# Mutating a helical minibinder against an M48 peptidase

The starting design is an 87-residue minibinder that rests its first two helices on strands and loops of a family M48 peptidase from Pseudomonadota. All structures and binding effects described here are computed rather than measured.

Target sequence: MLRRFQACFPDVVYDTDLAVELANGQAFLDGDLKRVRLYGGLVRHREMTSAALALTLAHETGHHLGGPPFLPFHRWLSSEERATEWGTTVGLQRVFGERTARRIAGQGGRQLERIRGASDVTT

Starting binder sequence: GVYEGFTPKERYLAEYSIRPTRRTYEYVLRKLRAGELSLEEAVEEAADNVVFFVKGLLPDISEEKLERLRRHLKRLYERRLRRAAAQ

Computed backbone of the complex, before any changes:
Amino acid sequence: MLRRFQACFPDVVYDTDLAVELANGQAFLDGDLKRVRLYGGLVRHREMTSAALALTLAHETGHHLGGPPFLPFHRWLSSEERATEWGTTVGLQRVFGERTARRIAGQGGRQLERIRGASDVTT
Amino acid sequence: GVYEGFTPKERYLAEYSIRPTRRTYEYVLRKLRAGELSLEEAVEEAADNVVFFVKGLLPDISEEKLERLRRHLKRLYERRLRRAAAQ
């Protein structure tokens, strides 16, 4: 999954930190690099699915590529709402095409809601 | 200390976040050496970068705790950047 996003968005660097038990991902600036990191609590979650993982990657990518409006504490990262909008449309469509992107956005959204409701959520 | 009153989760994630961020340090040092940032500006940018990282992981952390982390990071980066700039 990460390799597919990396191929579609070469200006973003994707990695994991599996030792960290957070059930979340994070977009951040690492010097001059736009980075998306997934943590072990999310990747190893027993209810994790390919659709939920893809939607998470698309959302976090959207923080870097979505444009305004930006987060109040970080003027270079798109807001949560904008990251979701960009991710569920442009982001997923670039990786999977329009029809598959719609299925992932719907199915993945419901799956992520269950994952966040069943575990500690950070952010 | 800097972590007074932190929950175990807050402390773990804060410590994770303030581990040497080599790319952040190298980025601001490069800008400092190029004359694009003053020492004060480089220190502020490096500390802000880490504080924003912490806020992303701990959105409910108090502003007081974030400010203590910010001051701590500014002291660390000032010492490192001042030493490197003297070379």

On helix 1, binder Y16 hydrogen-bonds to target D17 and R37 and lies against D17, V20 and Y39. Binder R23, Y27 and R30 meet the target's turn from D30 to L33. On helix 2, binder N49 bonds to the backbone of target L29, binder F53 and L57 cover target Q26, F28 and Y39, and binder F52 and K55 reach the target loop carrying F73 and H74.

Each step mutates the best design so far, called the reference, and is compared with it.

## Step 1: T24A

Adding T24A to the binder should make binding weaker. Threonine and alanine both only graze the target's turn, but binder R30 loses its salt bridge to target D32, and binder N49 its bond to target L29. The effect may therefore be indirect, through how the helices sit.

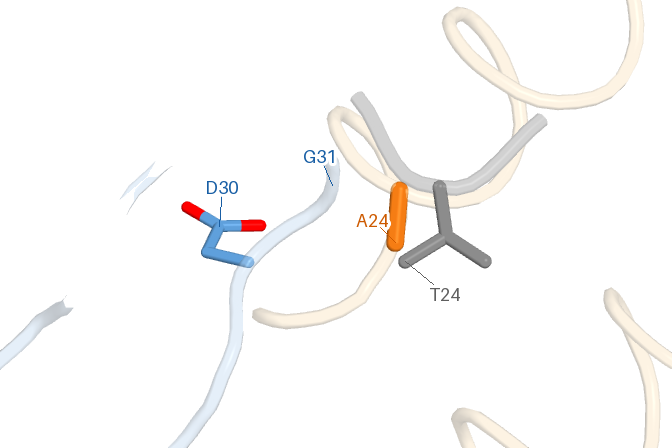
T24A near target D30 and G31, with the old side chain gray, the new one orange and target residues blue. In every panel, a dashed line is a polar contact in that particular model; the description keeps to bonds found in a majority of the models.

## Step 2: F52N and F53L

Calculations indicate that F52N with F53L disfavors complex formation. Binder N52 trades packing against target F73 for a bond to its backbone. Binder L53 keeps the backbone bond to target Q26 and contact with F28, but no longer packs against Q26. Reduced coverage could explain the loss, though neither mutation is tested alone.

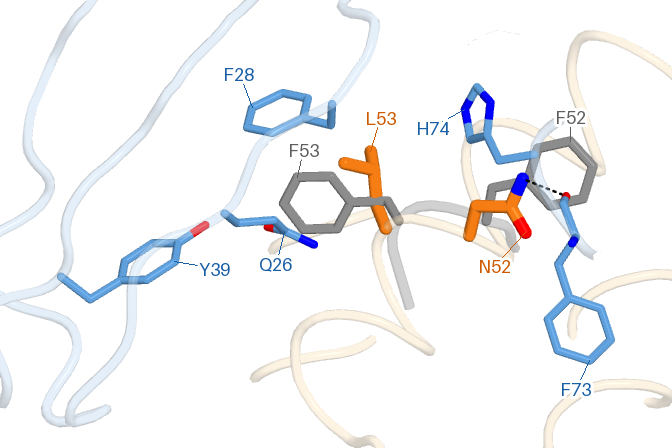
F52N and F53L with target Q26, F28, Y39, F73 and H74.

## Step 3: Y16H

Judged against the reference, the Y16H variant's predicted hold is far looser. No reliable bound arrangement emerges. Histidine is shorter than tyrosine and probably cannot reach target D17 and R37 while also covering V20 and Y39.

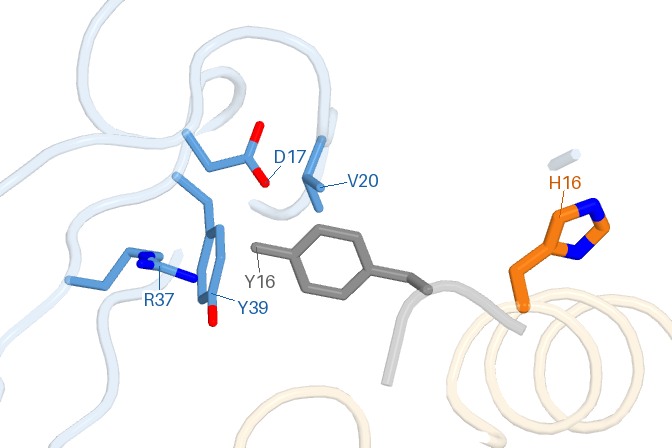
Y16H with target D17, V20, R37 and Y39.

## Step 4: T24G, F52S and F53H

Should the binder carry T24G, F52S and F53H, its affinity is expected to fall sharply. The variant cannot be placed on the target with confidence. Glycine may loosen helix 1 just as helix 2 gives up the phenylalanines covering target Q26, F28, F73 and H74, but these effects cannot be separated.

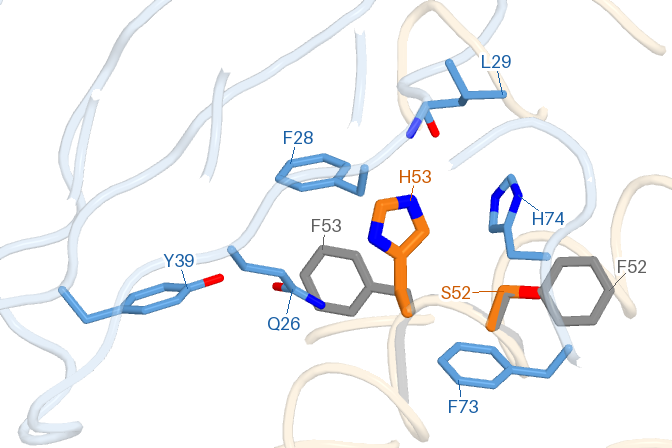
F52S and F53H laid onto the earlier design's pose, near target Q26, F28, F73 and H74.

## Step 5: L13I and L57D

Introducing L13I and L57D is predicted to make binding much weaker. The binding geometry becomes uncertain. Binder L13 has no lasting target contact in the reference, whereas L57 lies against target Q26 and Y39. Burying a charged aspartate there is a plausible cost, although L13I may contribute.

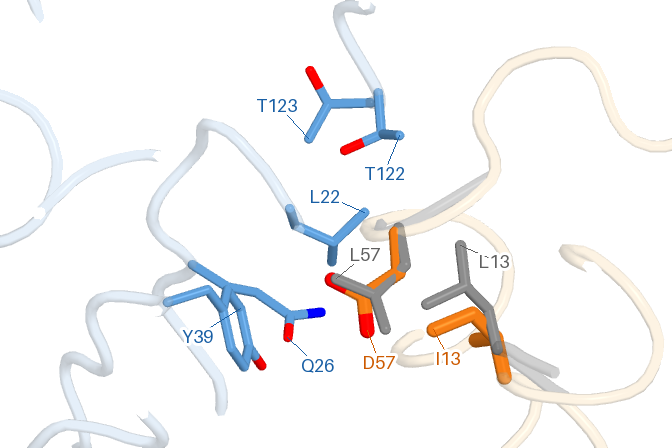
L13I and L57D laid onto the earlier design's pose, near target L22, Q26 and Y39.

## Step 6: F52S and L76R

In the calculations, F52S with L76R favors complex formation. Binder S52 stays against target H74 and replaces packing on F73 with a hydrogen bond to its backbone, suggesting that a small polar side chain suits this loop. Binder position 76, on helix 3, makes no persistent target contact as either residue. The gain belongs to the pair, and both mutations enter the reference.

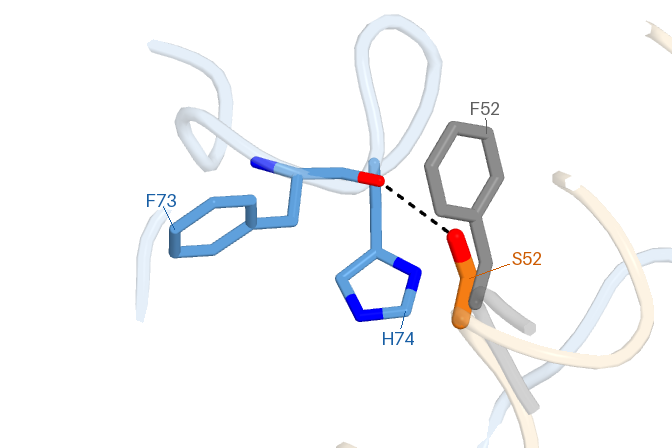
F52S beside target F73 and H74.

## Step 7: R23Y, T24A and E78G

Compared with the reference, the variant with R23Y, T24A and E78G has a much looser modelled grip. Binder Y23 retains contact with target D30 and L33, adds G31 and bonds to D32, while position 78 stays off the interface. As in step 1, however, binder R30 and N49 lose their links to target D32 and L29.

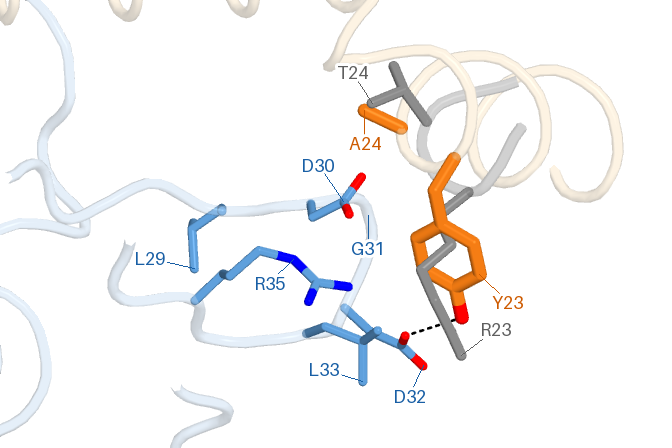
R23Y and T24A with target L29 through L33 and R35.

## Step 8: T24A

If the reference carries T24A alone, its predicted affinity falls steeply. Binder position 24 still just brushes target D30 and G31, yet the same links from binder R30 and N49 disappear. T24A is thus enough to produce a loss like that of step 7, which consequently says little about R23Y or E78G.

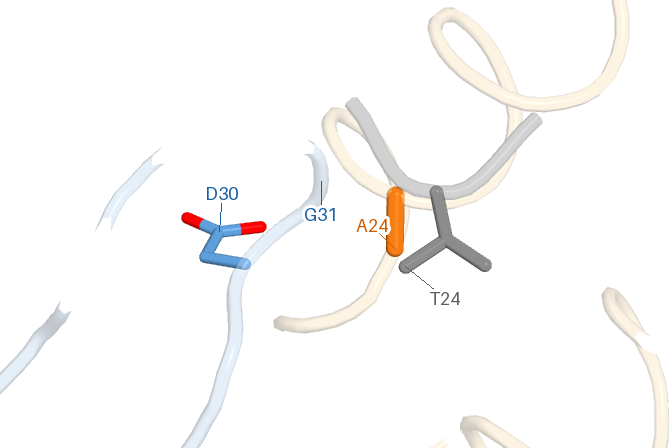
T24A beside target D30 and G31.

## Step 9: P20Q

Adding P20Q should make binding tighter. Binder P20 has no stable target contact, but glutamine hydrogen-bonds to target R37. The binder also shifts: its L13 meets target L22 and its R22 and R23 gain backbone bonds to target D30, while its S52 releases the backbone of target F73.

Proline lacks the backbone NH that a helix normally uses, so a more regular helix 1 may contribute alongside the new bond. P20Q joins the reference.

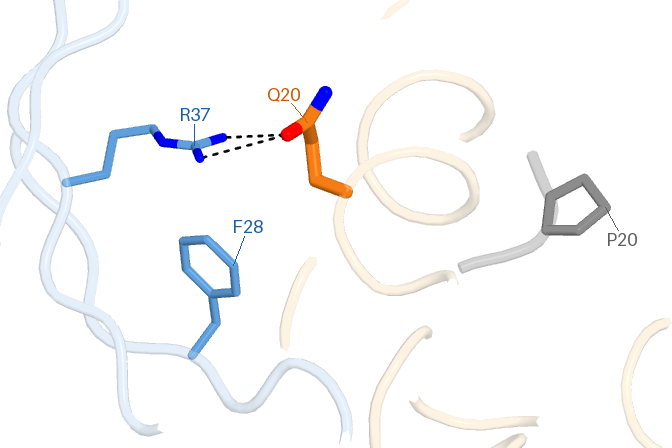
P20Q near target F28 and R37, with the old binder laid onto the new pose.

## Step 10: Y16R, F53I and L57E

Calculations indicate that Y16R, F53I and L57E together strongly disfavor complex formation. They yield no dependable complex. The original side chains cover the target surface around V20, L22, Q26, F28 and Y39. Removing rings and introducing charges probably suits this largely nonpolar patch poorly.

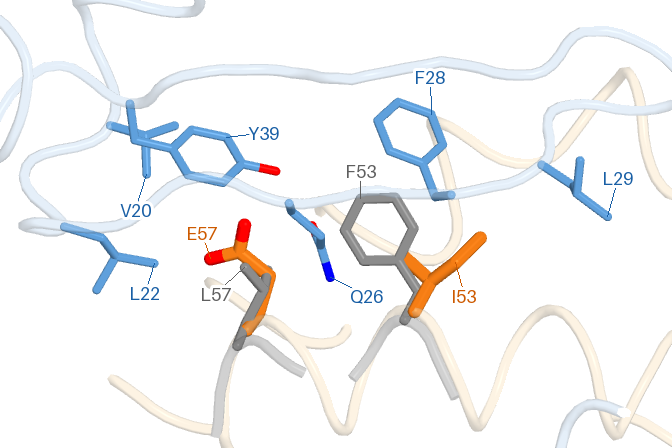
F53I and L57E laid onto the earlier design's pose, near target L22, Q26, F28 and Y39.

## Step 11: Q20N, R23Y and N49H

With Q20N, R23Y and N49H, the binder's computed hold is looser than the reference's. Binder N20 still bonds to target R37, and binder Y23 preserves the contacts with target D30 and L33. Binder H49, however, exchanges hydrogen bonds to target L29 and H74 for packing against L29 and W76. Binder E45 also loses its bond to target W76, although binder S52 gains one to target H74.

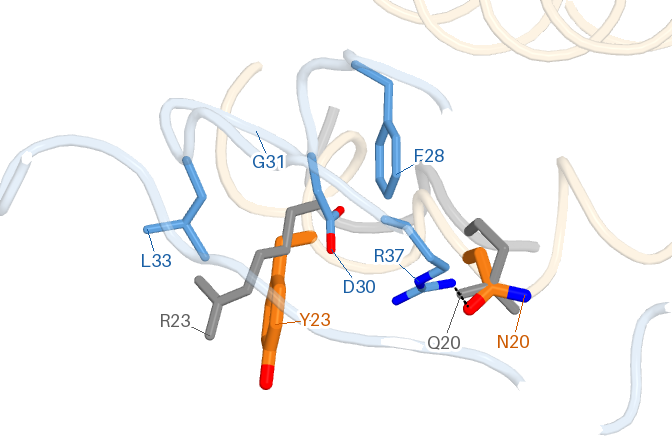
Q20N and R23Y with target F28, D30, G31, L33 and R37.

## Step 12: N49H

Should the binder carry only N49H, its affinity is predicted to fall. Histidine rests against target W76, and the bonds from binder N49 and E45 vanish again. New contacts from binder S52 do not compensate. Asparagine's compact amide seems better fitted than a ring to reach the backbone of target L29.

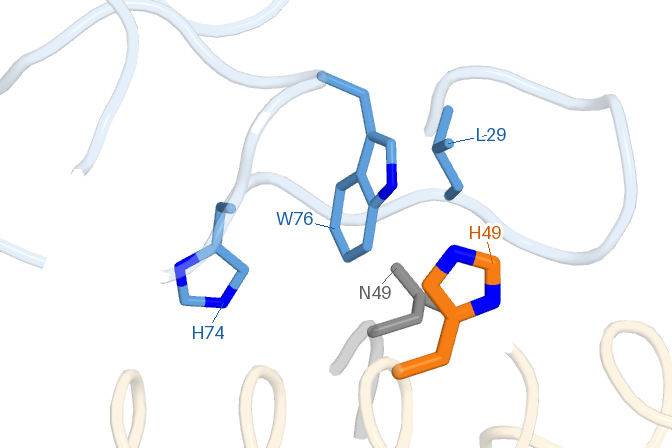
N49H with target L29, H74 and W76.

## Step 13: Y12A, Y27W and G56L

Introducing Y12A, Y27W and G56L is expected to weaken binding greatly. No trustworthy placement results. In the reference, binder Y12 skims target V20, binder Y27 lies on target G31 and D32, and binder G56 grazes target N24 and Q26. Added bulk at binder position 27 or 56 might crowd the interface, but the cause is unresolved.

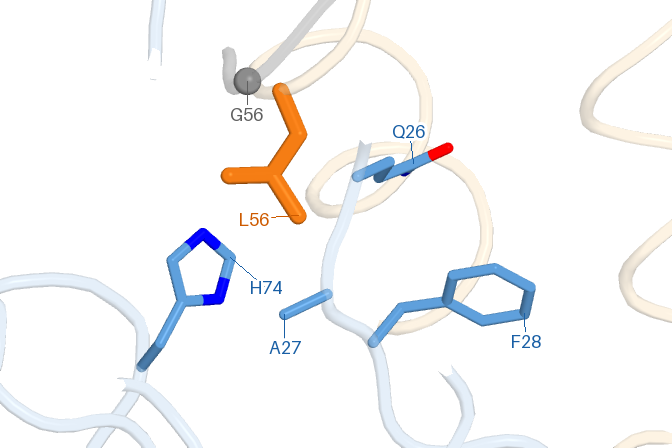
G56L with target Q26, A27, F28 and H74.

## Step 14: L13Y, T24L and P59N

By calculation, L13Y, T24L and P59N strongly disfavor association. Binder Y13 reaches target V20 as well as L22, binder L24 settles on target G31, and binder N59, in a loop, brushes target D120. Meanwhile binder Y16 loses its bond to target R37 and its packing against D17 and Y39. The new contacts appear to come at the expense of more valuable ones.

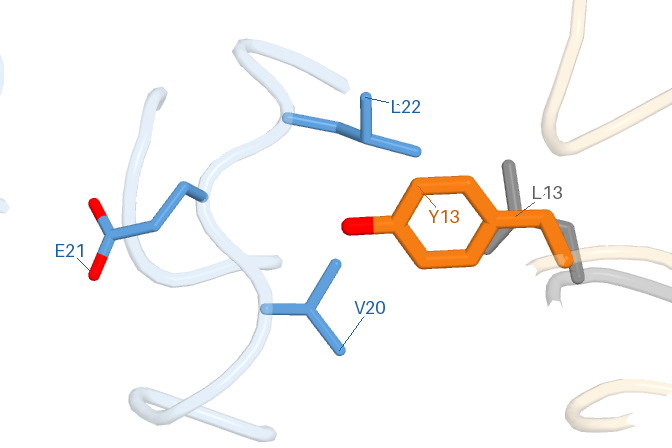
L13Y beside target V20, E21 and L22.

## Step 15: Y16F

Relative to the reference, the Y16F variant's predicted hold is far looser. The ring still covers target V20 and Y39, but without the hydroxyl it cannot bond to D17 or R37. Binder Q20 also releases target R37, and binder R22 and R23 lose their backbone bonds to target D30. Since only the hydroxyl is removed, it probably helps position much of helix 1.

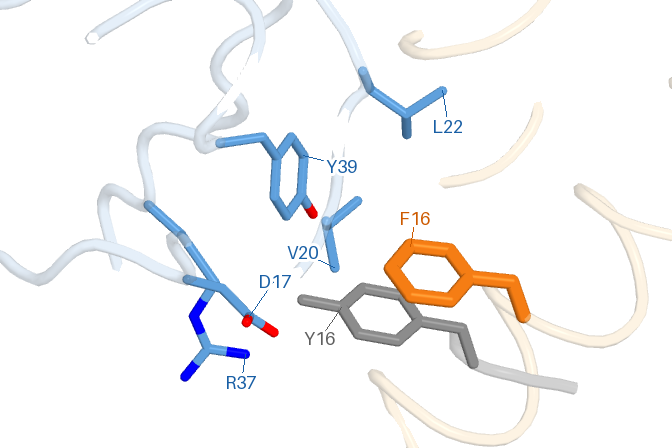
Y16F with target D17, V20, L22, R37 and Y39.

## Step 16: T21A, R23Y and N49H

If the binder carries T21A, R23Y and N49H, its computed affinity drops sharply. The complex is too uncertain to assign contacts. N49H is already unfavorable alone, and altering binder T21 and R23, which lie along the target stretch from F28 to L33, may compound its effect.

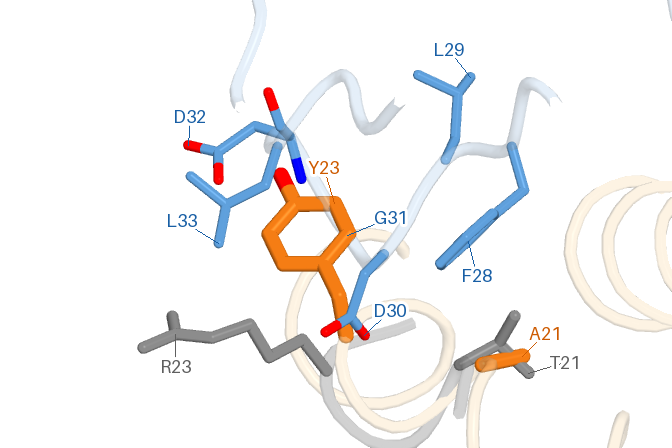
T21A and R23Y laid onto the earlier design's pose, near target F28 through L33.

## Step 17: T24A and K55H

Adding T24A and K55H should leave binding about the same. Binder K55 has no persistent contact in this reference, whereas H55 leans on target F73, whose backbone again bonds to binder S52. Binder A24 remains peripheral, and binder R22, R23 and R30 lose bonds to the target's turn. Gains on helix 2 may offset losses on helix 1. The reference is unchanged.

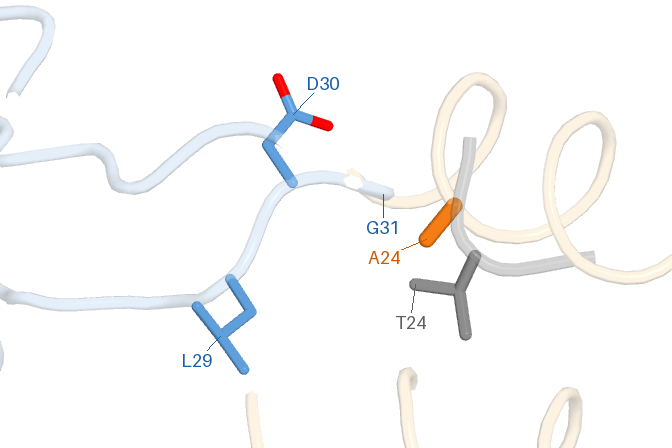
T24A with target L29, D30 and G31.

## Step 18: I18V

Calculations indicate that I18V is roughly neutral toward complex formation. Neither side chain engages the target consistently, so shortening this helix 1 residue probably matters little to the interface. The reference keeps I18.

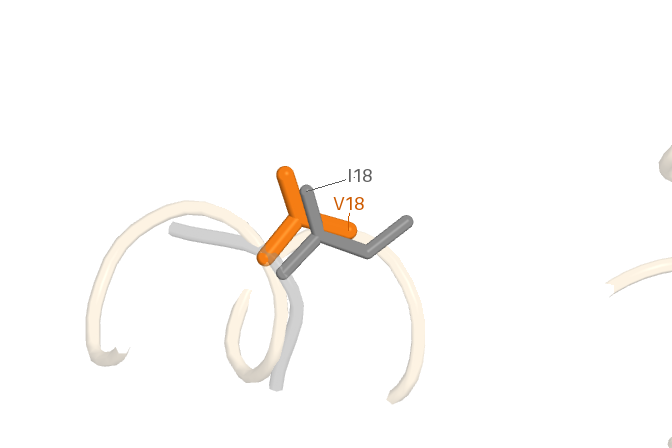
I18V, with no target residue close enough to be drawn.

## Step 19: T21A, F53H and K55H

Judged against the reference, the variant with T21A, F53H and K55H has a firmer predicted hold. Binder H53 preserves phenylalanine's contacts with target Q26 and F28 and adds a side-chain bond to Q26. Binder H55 lies against target F73 and bonds to H74. Histidine plausibly suits both sites because it combines a flat ring with hydrogen-bonding nitrogens.

Binder A21 gives up threonine's glancing contacts. Binder T24 now bonds to the backbone of target G31, and binder S52 engages target H74 and W76. The backbone bonds from binder R22 and R23 and the salt bridge from binder R30 are lost. No single mutation can take the credit, and all three are carried forward.

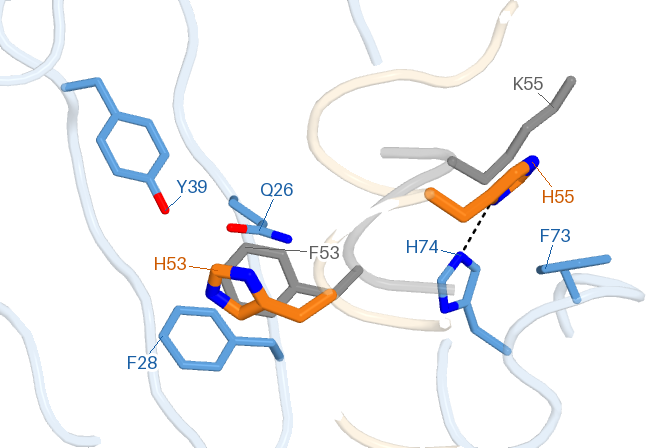
F53H and K55H with target Q26, F28, Y39, F73 and H74.

## The design with P20Q, T21A, F52S, F53H, K55H and L76R

Step 19 gives the best design overall. Its interface is modelled with confidence, and its predicted binding is far better than that of the starting design.

Final binder sequence: GVYEGFTPKERYLAEYSIRQARRTYEYVLRKLRAGELSLEEAVEEAADNVVSHVHGLLPDISEEKLERLRRHLKRRYERRLRRAAAQ

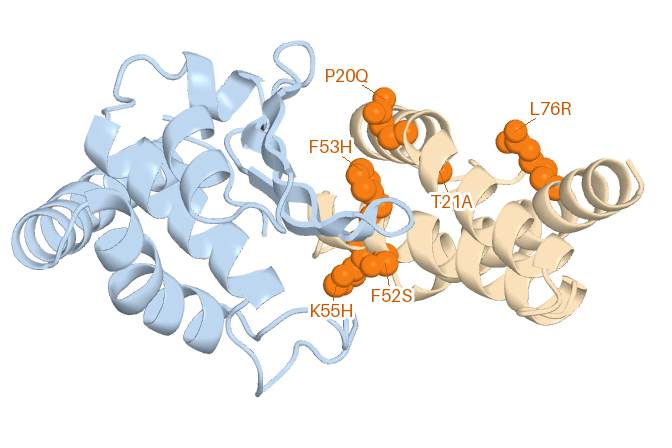
The whole final complex, with the target pale blue, the binder pale orange and side chains that differ from the start as orange spheres.

## What this target wants from a binder

On helix 1, the predictions favor tyrosine at position 16, with its ring on target V20 and Y39 and its hydroxyl bonded to D17 and R37. Glutamine at binder position 20 also engages target R37. Binder R23, T24 and Y27 line the target's turn, although R23 and Y27 are never varied alone.

On helix 2, they favor asparagine at 49 for the backbone of target L29 and retain leucine at 57 against target L22, Q26 and Y39. Serine at binder position 52 and histidines at 53 and 55 combine packing with hydrogen bonding. Their support comes from combinations and depends on context, since F52S and F53H also appear in the unfavorable step 4.

The predictions argue against removing the binder's Y16 hydroxyl, putting histidine at 49 or introducing T24A alone. More tentatively, they discourage acidic residues at binder position 57 and added bulk at 13 or 56. They favor new contacts that leave those of binder Y16, and the bond from binder N49 to the target backbone, intact.